# Editing a nanobody against a Neptuniibacter hemerythrin family protein

The starting design was a nanobody resting against a largely helical face of its target, a hemerythrin family protein from Neptuniibacter.

Target sequence: MTITSELIWQDQQHQTLFQLIDEIKAEQVDLSTFTRLIDYAEHHFSLEELYMQQLNYPDYEAHFQAHNKFRNELLKMLDGHQEYTPELREMLASFLSEWLKRHIFGVDKRLEAYILASERK

Starting nanobody: QVQLVESGGGLVQAGGSLRLSCAASGFTIGNHLAAWYRQAPGKEREWVAAIFGSGGSTKYADSVKGRFTISRDNAKNTVYLQMNSLKPEDTAVYYCYVLSSRNYWGQGTQVTVSA

Predicted structure:
Amino acid sequence: MTITSELIWQDQQHQTLFQLIDEIKAEQVDLSTFTRLIDYAEHHFSLEELYMQQLNYPDYEAHFQAHNKFRNELLKMLDGHQEYTPELREMLASFLSEWLKRHIFGVDKRLEAYILASERK
Amino acid sequence: QVQLVESGGGLVQAGGSLRLSCAASGFTIGNHLAAWYRQAPGKEREWVAAIFGSGGSTKYADSVKGRFTISRDNAKNTVYLQMNSLKPEDTAVYYCYVLSSRNYWGQGTQVTVSA
């Protein structure tokens, strides 16, 4: 497992996200696995949003809009697919794995640096 | 039986209000993604409002922001859509959705807003 943050809670949540991302890449993945990943991603986003608000994080708007872009794309993708089909599976797997990896190693790193410099660890 | 059941639709004059309810049975909504979608005659279905996670993060389509409010009552295993300042263009069948072990969709409830 790759350490992604010196904040223990953030790294633990990132590790859980990576574990779920690996599970969705399996050949025989069902919708419940994607649902667990989506639910956990939202849990992760909510905690980051709380930290950003409490610390008056200067890049709050950009980071929050990244989370909202994820939420919006997910809603559009799910609207187009009323049934769990191979097409939906492939779309979800590609979207979730690519988006979350970019987020964890991108904007989450900037938030990490800001939190570590503050008194609220 | 496992299902989502919408209620609260009907006919209302423009400027009026309606509250839609979506009760789940056979599974728990919990902190799962729940959303309301709508489909107007001759149009594709579109998402309207969504609620994510335990923190109650909410998202709204631009066309309904400030007028509609999604909420969840986990004790009643129910999701709500409060619709205020209704317009004729809000006329549609409204569907409840929950992403759980399956894609759960309600049967839809008709909302008609008259001029």

All structures and binding outcomes here were predicted from modeled interfaces, not measured. Residues are numbered sequentially along each chain, without an antibody numbering scheme.

The nanobody's L33, W47, A50 and F52 gathered around target L75, whose backbone formed a hydrogen bond with binder Y37. In CDR3, Y97 lay against target L78, and L99 against target L31 and T35. Polar links included a hydrogen bond from binder H32 to target D39 and a salt bridge from framework R45 to target D79.

Each variant was built on and compared with the template, meaning the best design so far.

## S to Y at position 100

Binder S100, in CDR3, hydrogen-bonded to target T35 through its backbone. With tyrosine there, predicted binding was far weaker, and the edit was dropped. No reliable pose emerged, so the cause is uncertain, but a large ring may not fit where the backbone runs so near the target.

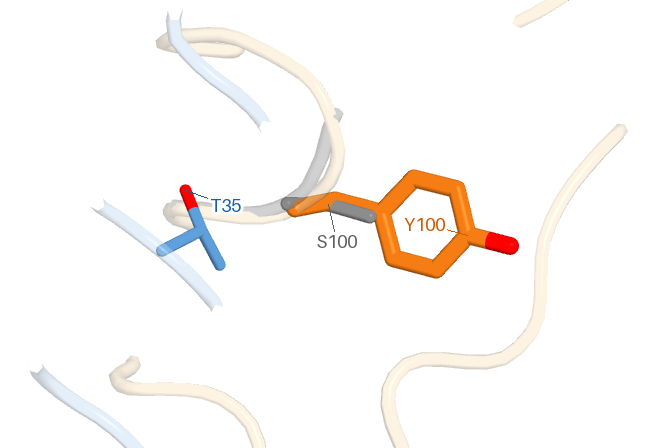
S to Y at position 100 beside target T35, overlaid on the template's pose, with the old side chain gray, the new one orange and the target blue. Only one of the repeated predictions is pictured each time, with dashes for its possible hydrogen bonds; the text follows the consensus of the predictions, so the two can differ.

## H to N at position 32

Binder H32 supplied CDR1's hydrogen bond to target D39. The asparagine variant came out behind in the prediction. N32 only grazed target T35, and binder S100 lost its bond to that residue. Although the backbone of binder S54 picked up target D39, asparagine was probably too short to preserve the original link.

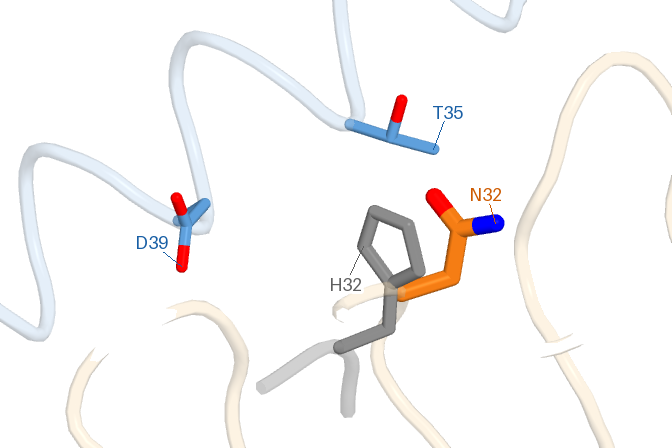
H to N at position 32, with target T35 and D39.

## S to R at position 57

In CDR2, S57 formed a hydrogen bond with target E42. Arginine outperformed it in silico, and this variant became the template. R57 made a salt bridge with target E49 and lay against target F64 and R71, while binder K59 gained a hydrogen bond to target N72. The longer reach apparently outweighed the cost of placing a positive charge near target R71.

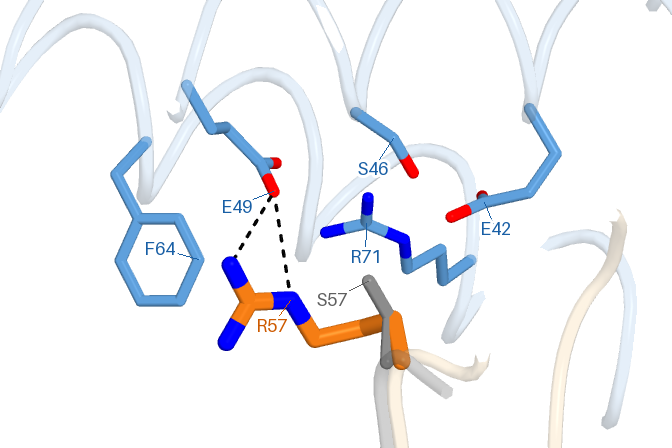
S to R at position 57, with target E42, S46, E49, F64 and R71.

## A to I at position 50

Binder A50 sat against target L75. Computed binding went down sharply with isoleucine, and the complex could not be modeled with confidence. Several binder residues already surrounded that leucine, so a larger, branched side chain likely overcrowded the site.

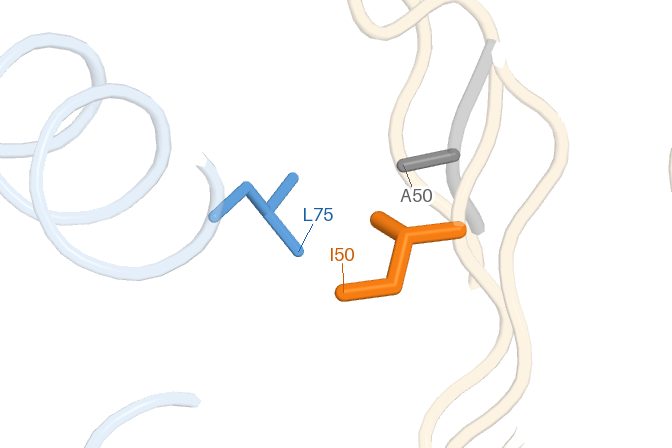
A to I at position 50, with target L75.

## L to S at position 33 and G to L at position 55

Binder L33 also touched target L75, whereas binder G55 had no consistent partner. This pair of edits fell far behind in the prediction. S33 merely brushed target I38 and D39, while L55 reached target S46 and L47. Lost hydrophobic cover on target L75 is a plausible cause, but neither edit was tried alone.

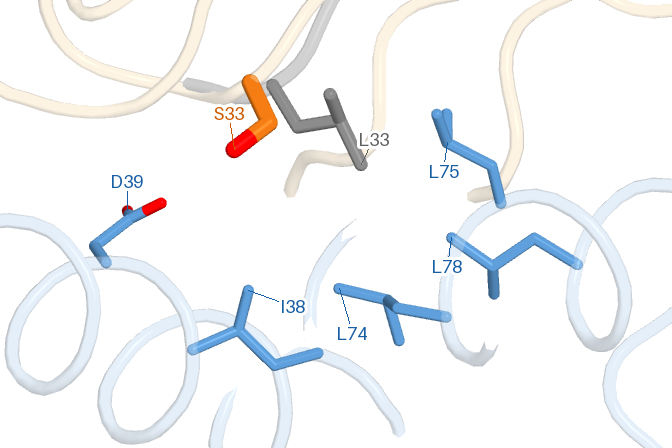
L to S at position 33, with target I38, D39, L74, L75 and L78.

## F to L at position 52

The ring of binder F52 spanned target E42, R71 and L75. Leucine underperformed it by a wide margin in silico and yielded no dependable pose. Hydrophobicity alone seemed insufficient, perhaps because a flat ring covers more surface.

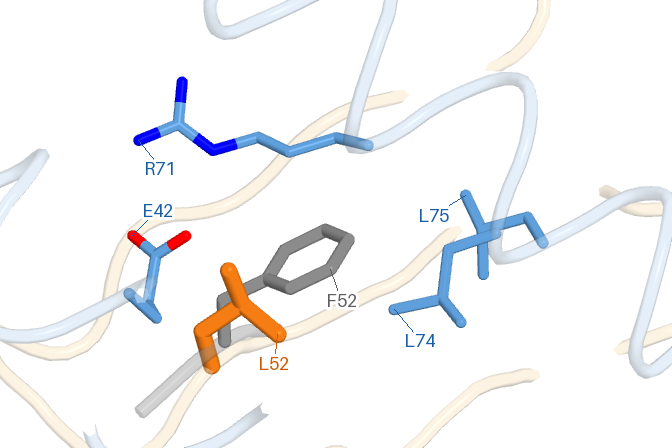
F to L at position 52, overlaid on the template's pose, with target E42, R71, L74 and L75.

## L to F at position 99

In the template, binder L99 nestled among target L31, T35 and I38. Phenylalanine made predicted binding much weaker and left the nanobody's placement uncertain. The space along this helix may have been too tight for a rigid ring.

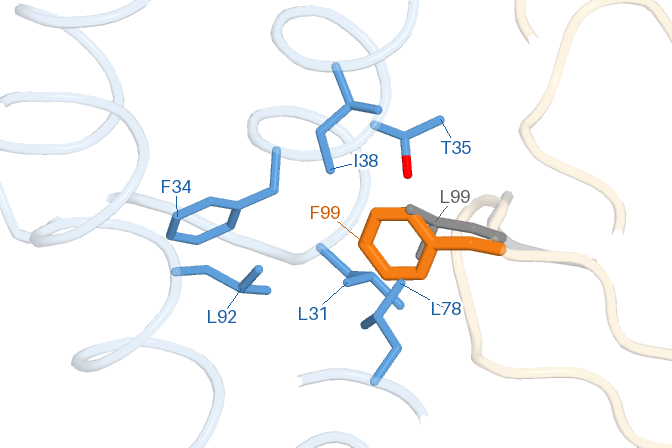
L to F at position 99, with target residues including L31, T35, I38 and L78.

## G to P at position 53

Binder G53 made only glancing contact with target E42. The proline variant came out far behind in the prediction, without a trustworthy pose. Glycine permits backbone angles that proline forbids, so the edit may have distorted CDR2 next to F52.

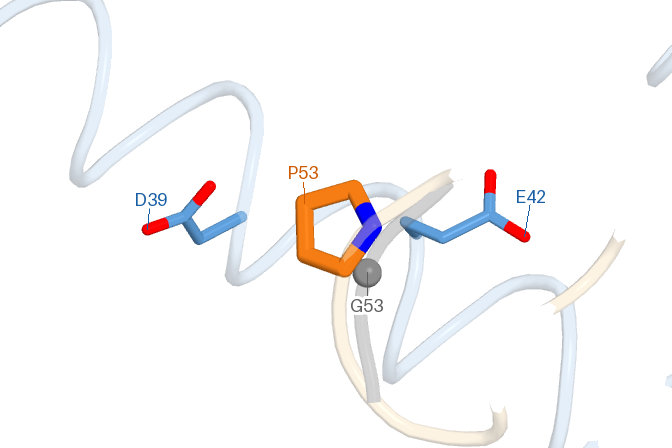
G to P at position 53, with target D39 and E42.

## F to V at position 52

Valine replaced the binder ring that lay across target E42, R71 and L75. Computed binding dropped steeply, and no convincing arrangement was found. As with leucine, a smaller aliphatic side chain probably could not fill the ring's place.

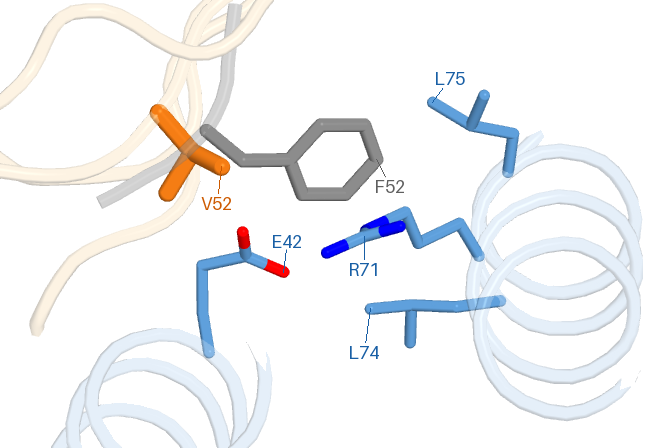
F to V at position 52, overlaid on the template's pose, with target E42, R71, L74 and L75.

## K to R at position 59

Binder K59, in CDR2, leaned on target R71 and hydrogen-bonded to target N72. Predicted binding was stronger with arginine, which joined R57 in the template. R59 kept both contacts and added target N68, while binder W47 gained contact with target N72. The charge was unchanged, suggesting that arginine's broad, flat tip fitted this polar stretch of helix better.

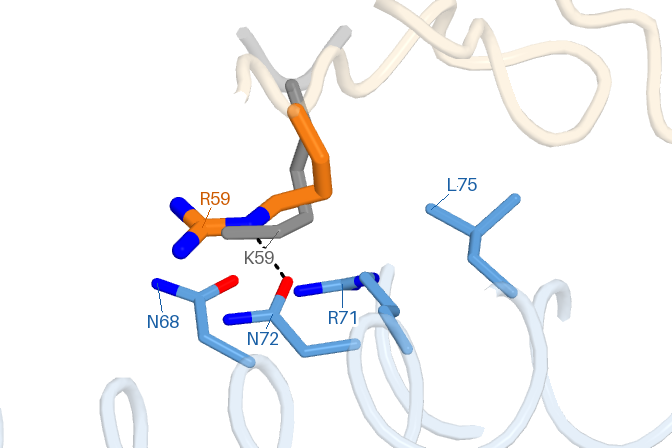
K to R at position 59, with target N68, R71, N72 and L75.

## R to W at position 57

Binder R57 paired with target E49 and touched target F64 and R71. Tryptophan underperformed in silico, so arginine stayed. W57 hydrogen-bonded to target N68 and rested on target R71 and L75, but the salt bridge vanished, as did binder Y37's bond to the target backbone. The new packing apparently did not repay those losses.

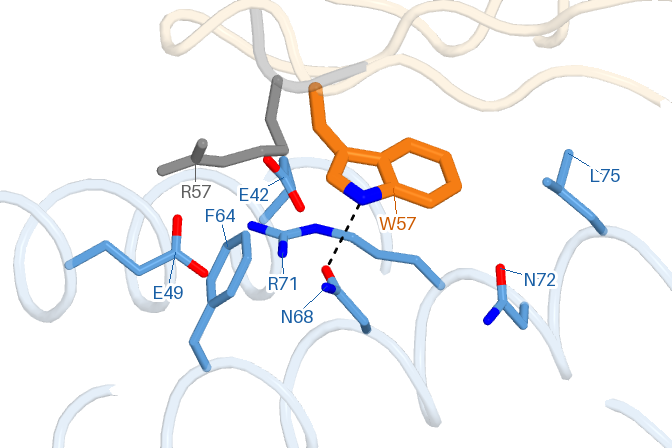
R to W at position 57, with target residues including E49, F64, N68, R71 and L75.

## Y to L at position 97 and R to L at position 102

In CDR3, Y97 contacted target L78, and R102 skimmed target L31. With leucine at both positions, computed binding went down. Each kept its predecessor's contact, while binder L99 traded target T35 for L78. These contacts do not clearly explain the result, and either edit could have caused it.

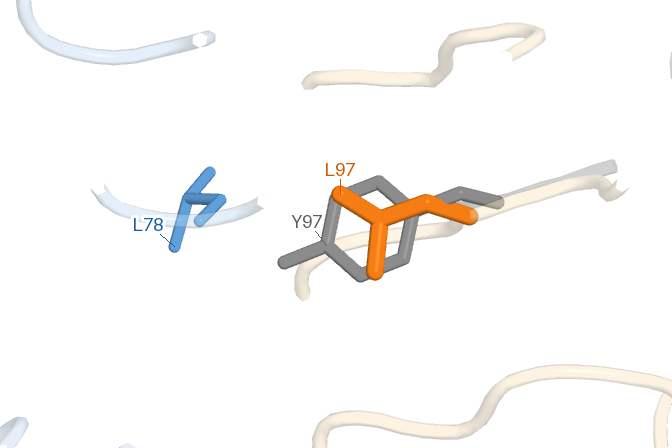
Y to L at position 97, with target L78.

## N to L at position 103

Binder N103, also in CDR3, lightly touched target L31, L88 and the loop from H81 to Y84. Leucine left predicted binding about the same, and the template was retained. L103 settled against target L31, E83 and L88, and binder W105 gained a hydrogen bond to the backbone of target H81. Binder L99 lost contact with target T35, which may have offset those gains.

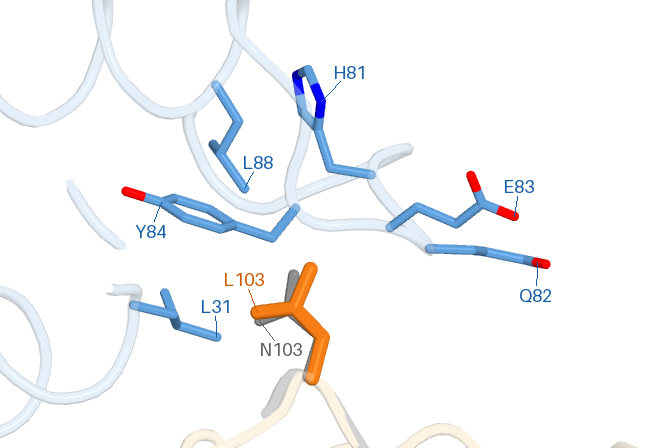
N to L at position 103, with target L31, H81 to Y84 and L88.

## G to L at position 53 and N to G at position 103

Both binder residues had faint contacts, G53 with target E42 and N103 with target L31, L88 and H81 to Y84. The variant greatly underperformed in silico and had no reliable pose. The earlier proline result hints that position 53 needed glycine, although a loosened CDR3 could also have contributed.

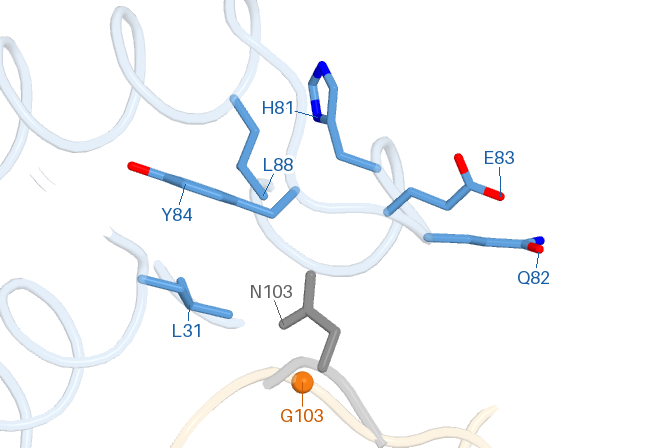
N to G at position 103, overlaid on the template's pose, with target L31, H81 to Y84 and L88.

## S to G at position 100

This edit removed the side chain of binder S100, whose backbone bonded to target T35. Predicted binding was weaker. The hydrogen bond survived, so the contacts offer little explanation. Glycine may have made the loop too flexible, where tyrosine may have been too bulky.

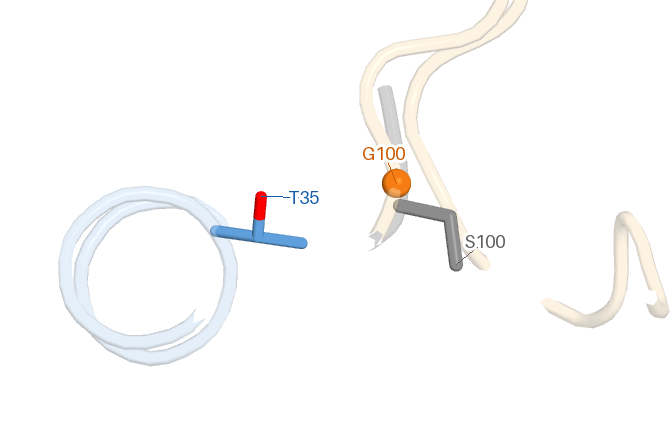
S to G at position 100, with target T35.

## Y to F at position 97 and N to L at position 103

Binder Y97 rested on target L78, while binder N103 sat loosely by target L31, L88 and H81 to Y84. Together the edits came out ahead in the prediction, and both entered the template. F97 kept target L78, and L103 fitted against target L31, H81, Q82, E83 and L88. Binder L99 added target L78 without losing T35, and binder W105 bonded to the backbone of target H81.

Because L103 alone had made little difference, removing the tyrosine hydroxyl may have let CDR3 settle more snugly. F97 was never tried alone, so whether it needed L103 is unknown.

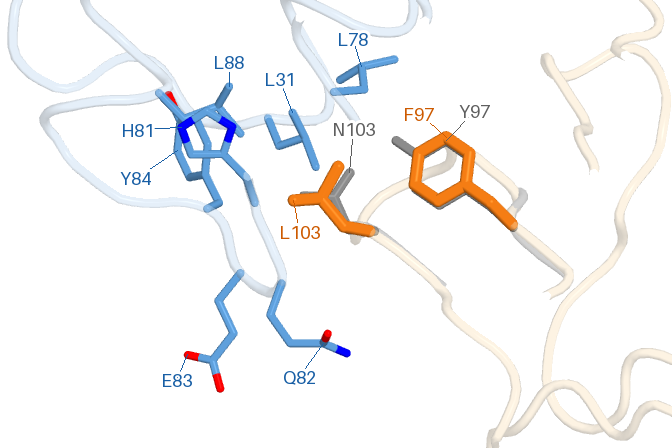
Y to F at position 97 and N to L at position 103, with target L31, L78, H81 to Y84 and L88.

## H to D at position 32 and L to V at position 99

Binder H32 bonded to target D39, and binder L99 now touched target L31, T35, I38 and L78. Computed binding went down, and neither edit was kept. D32 hydrogen-bonded to target T35 but brought a negative charge near target D39. V99 no longer reached target I38 or L78, and binder S100 lost its bond to target T35. Repulsion and poorer packing were both plausible causes that this variant could not separate.

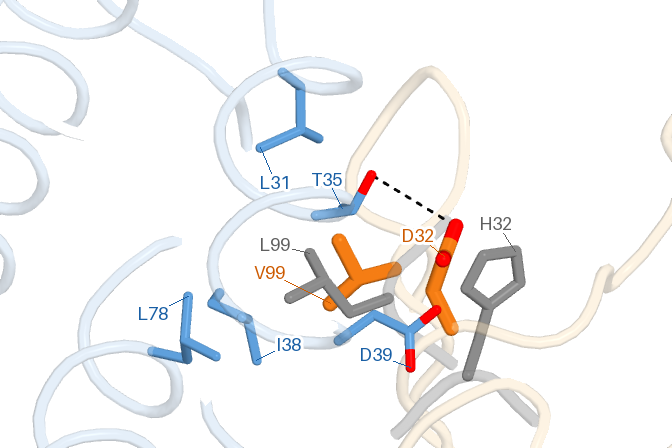
H to D at position 32 and L to V at position 99, with target L31, T35, I38, D39 and L78.

## The final design

The best design carried four edits: S to R at position 57, K to R at position 59, Y to F at position 97 and N to L at position 103. Its predicted binding was far stronger than the starting design's, and its interface was modeled with confidence.

Final nanobody: QVQLVESGGGLVQAGGSLRLSCAASGFTIGNHLAAWYRQAPGKEREWVAAIFGSGGRTRYADSVKGRFTISRDNAKNTVYLQMNSLKPEDTAVYYCFVLSSRLYWGQGTQVTVSA

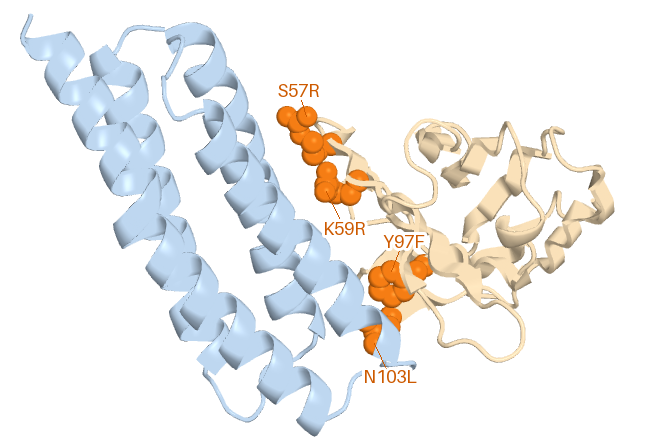
The final complex, with the target pale blue, the binder pale orange and the side chains that differ from the start as orange spheres.

## What this target wants from a binder

The predictions favored a close hydrophobic fit around target L75, built from binder L33, W47, a small A50 and an aromatic F52. In CDR3 they favored leucine at position 99, spanning target L31, T35, I38 and L78, along with the pairing of F97 on target L78 and L103 against the neighboring target loop.

Around these patches, the preferred binder residues were polar: histidine at 32 for target D39, arginine at 57 for target E49, and arginine at 59 for target N68, R71 and N72. Framework Y37, R45 and W105 bonded to target L75, D79 and H81, respectively, though like W47 they were never varied.

The predictions argued against extra bulk at binder positions 50 and 99, smaller aliphatic residues at 52, asparagine at 32 and tryptophan at 57. Paired edits also cast doubt on serine at 33 and a negative charge at 32. Binder G53 and S100 were best left alone in silico, probably because small residues can set a loop's shape even when they offer the target little surface.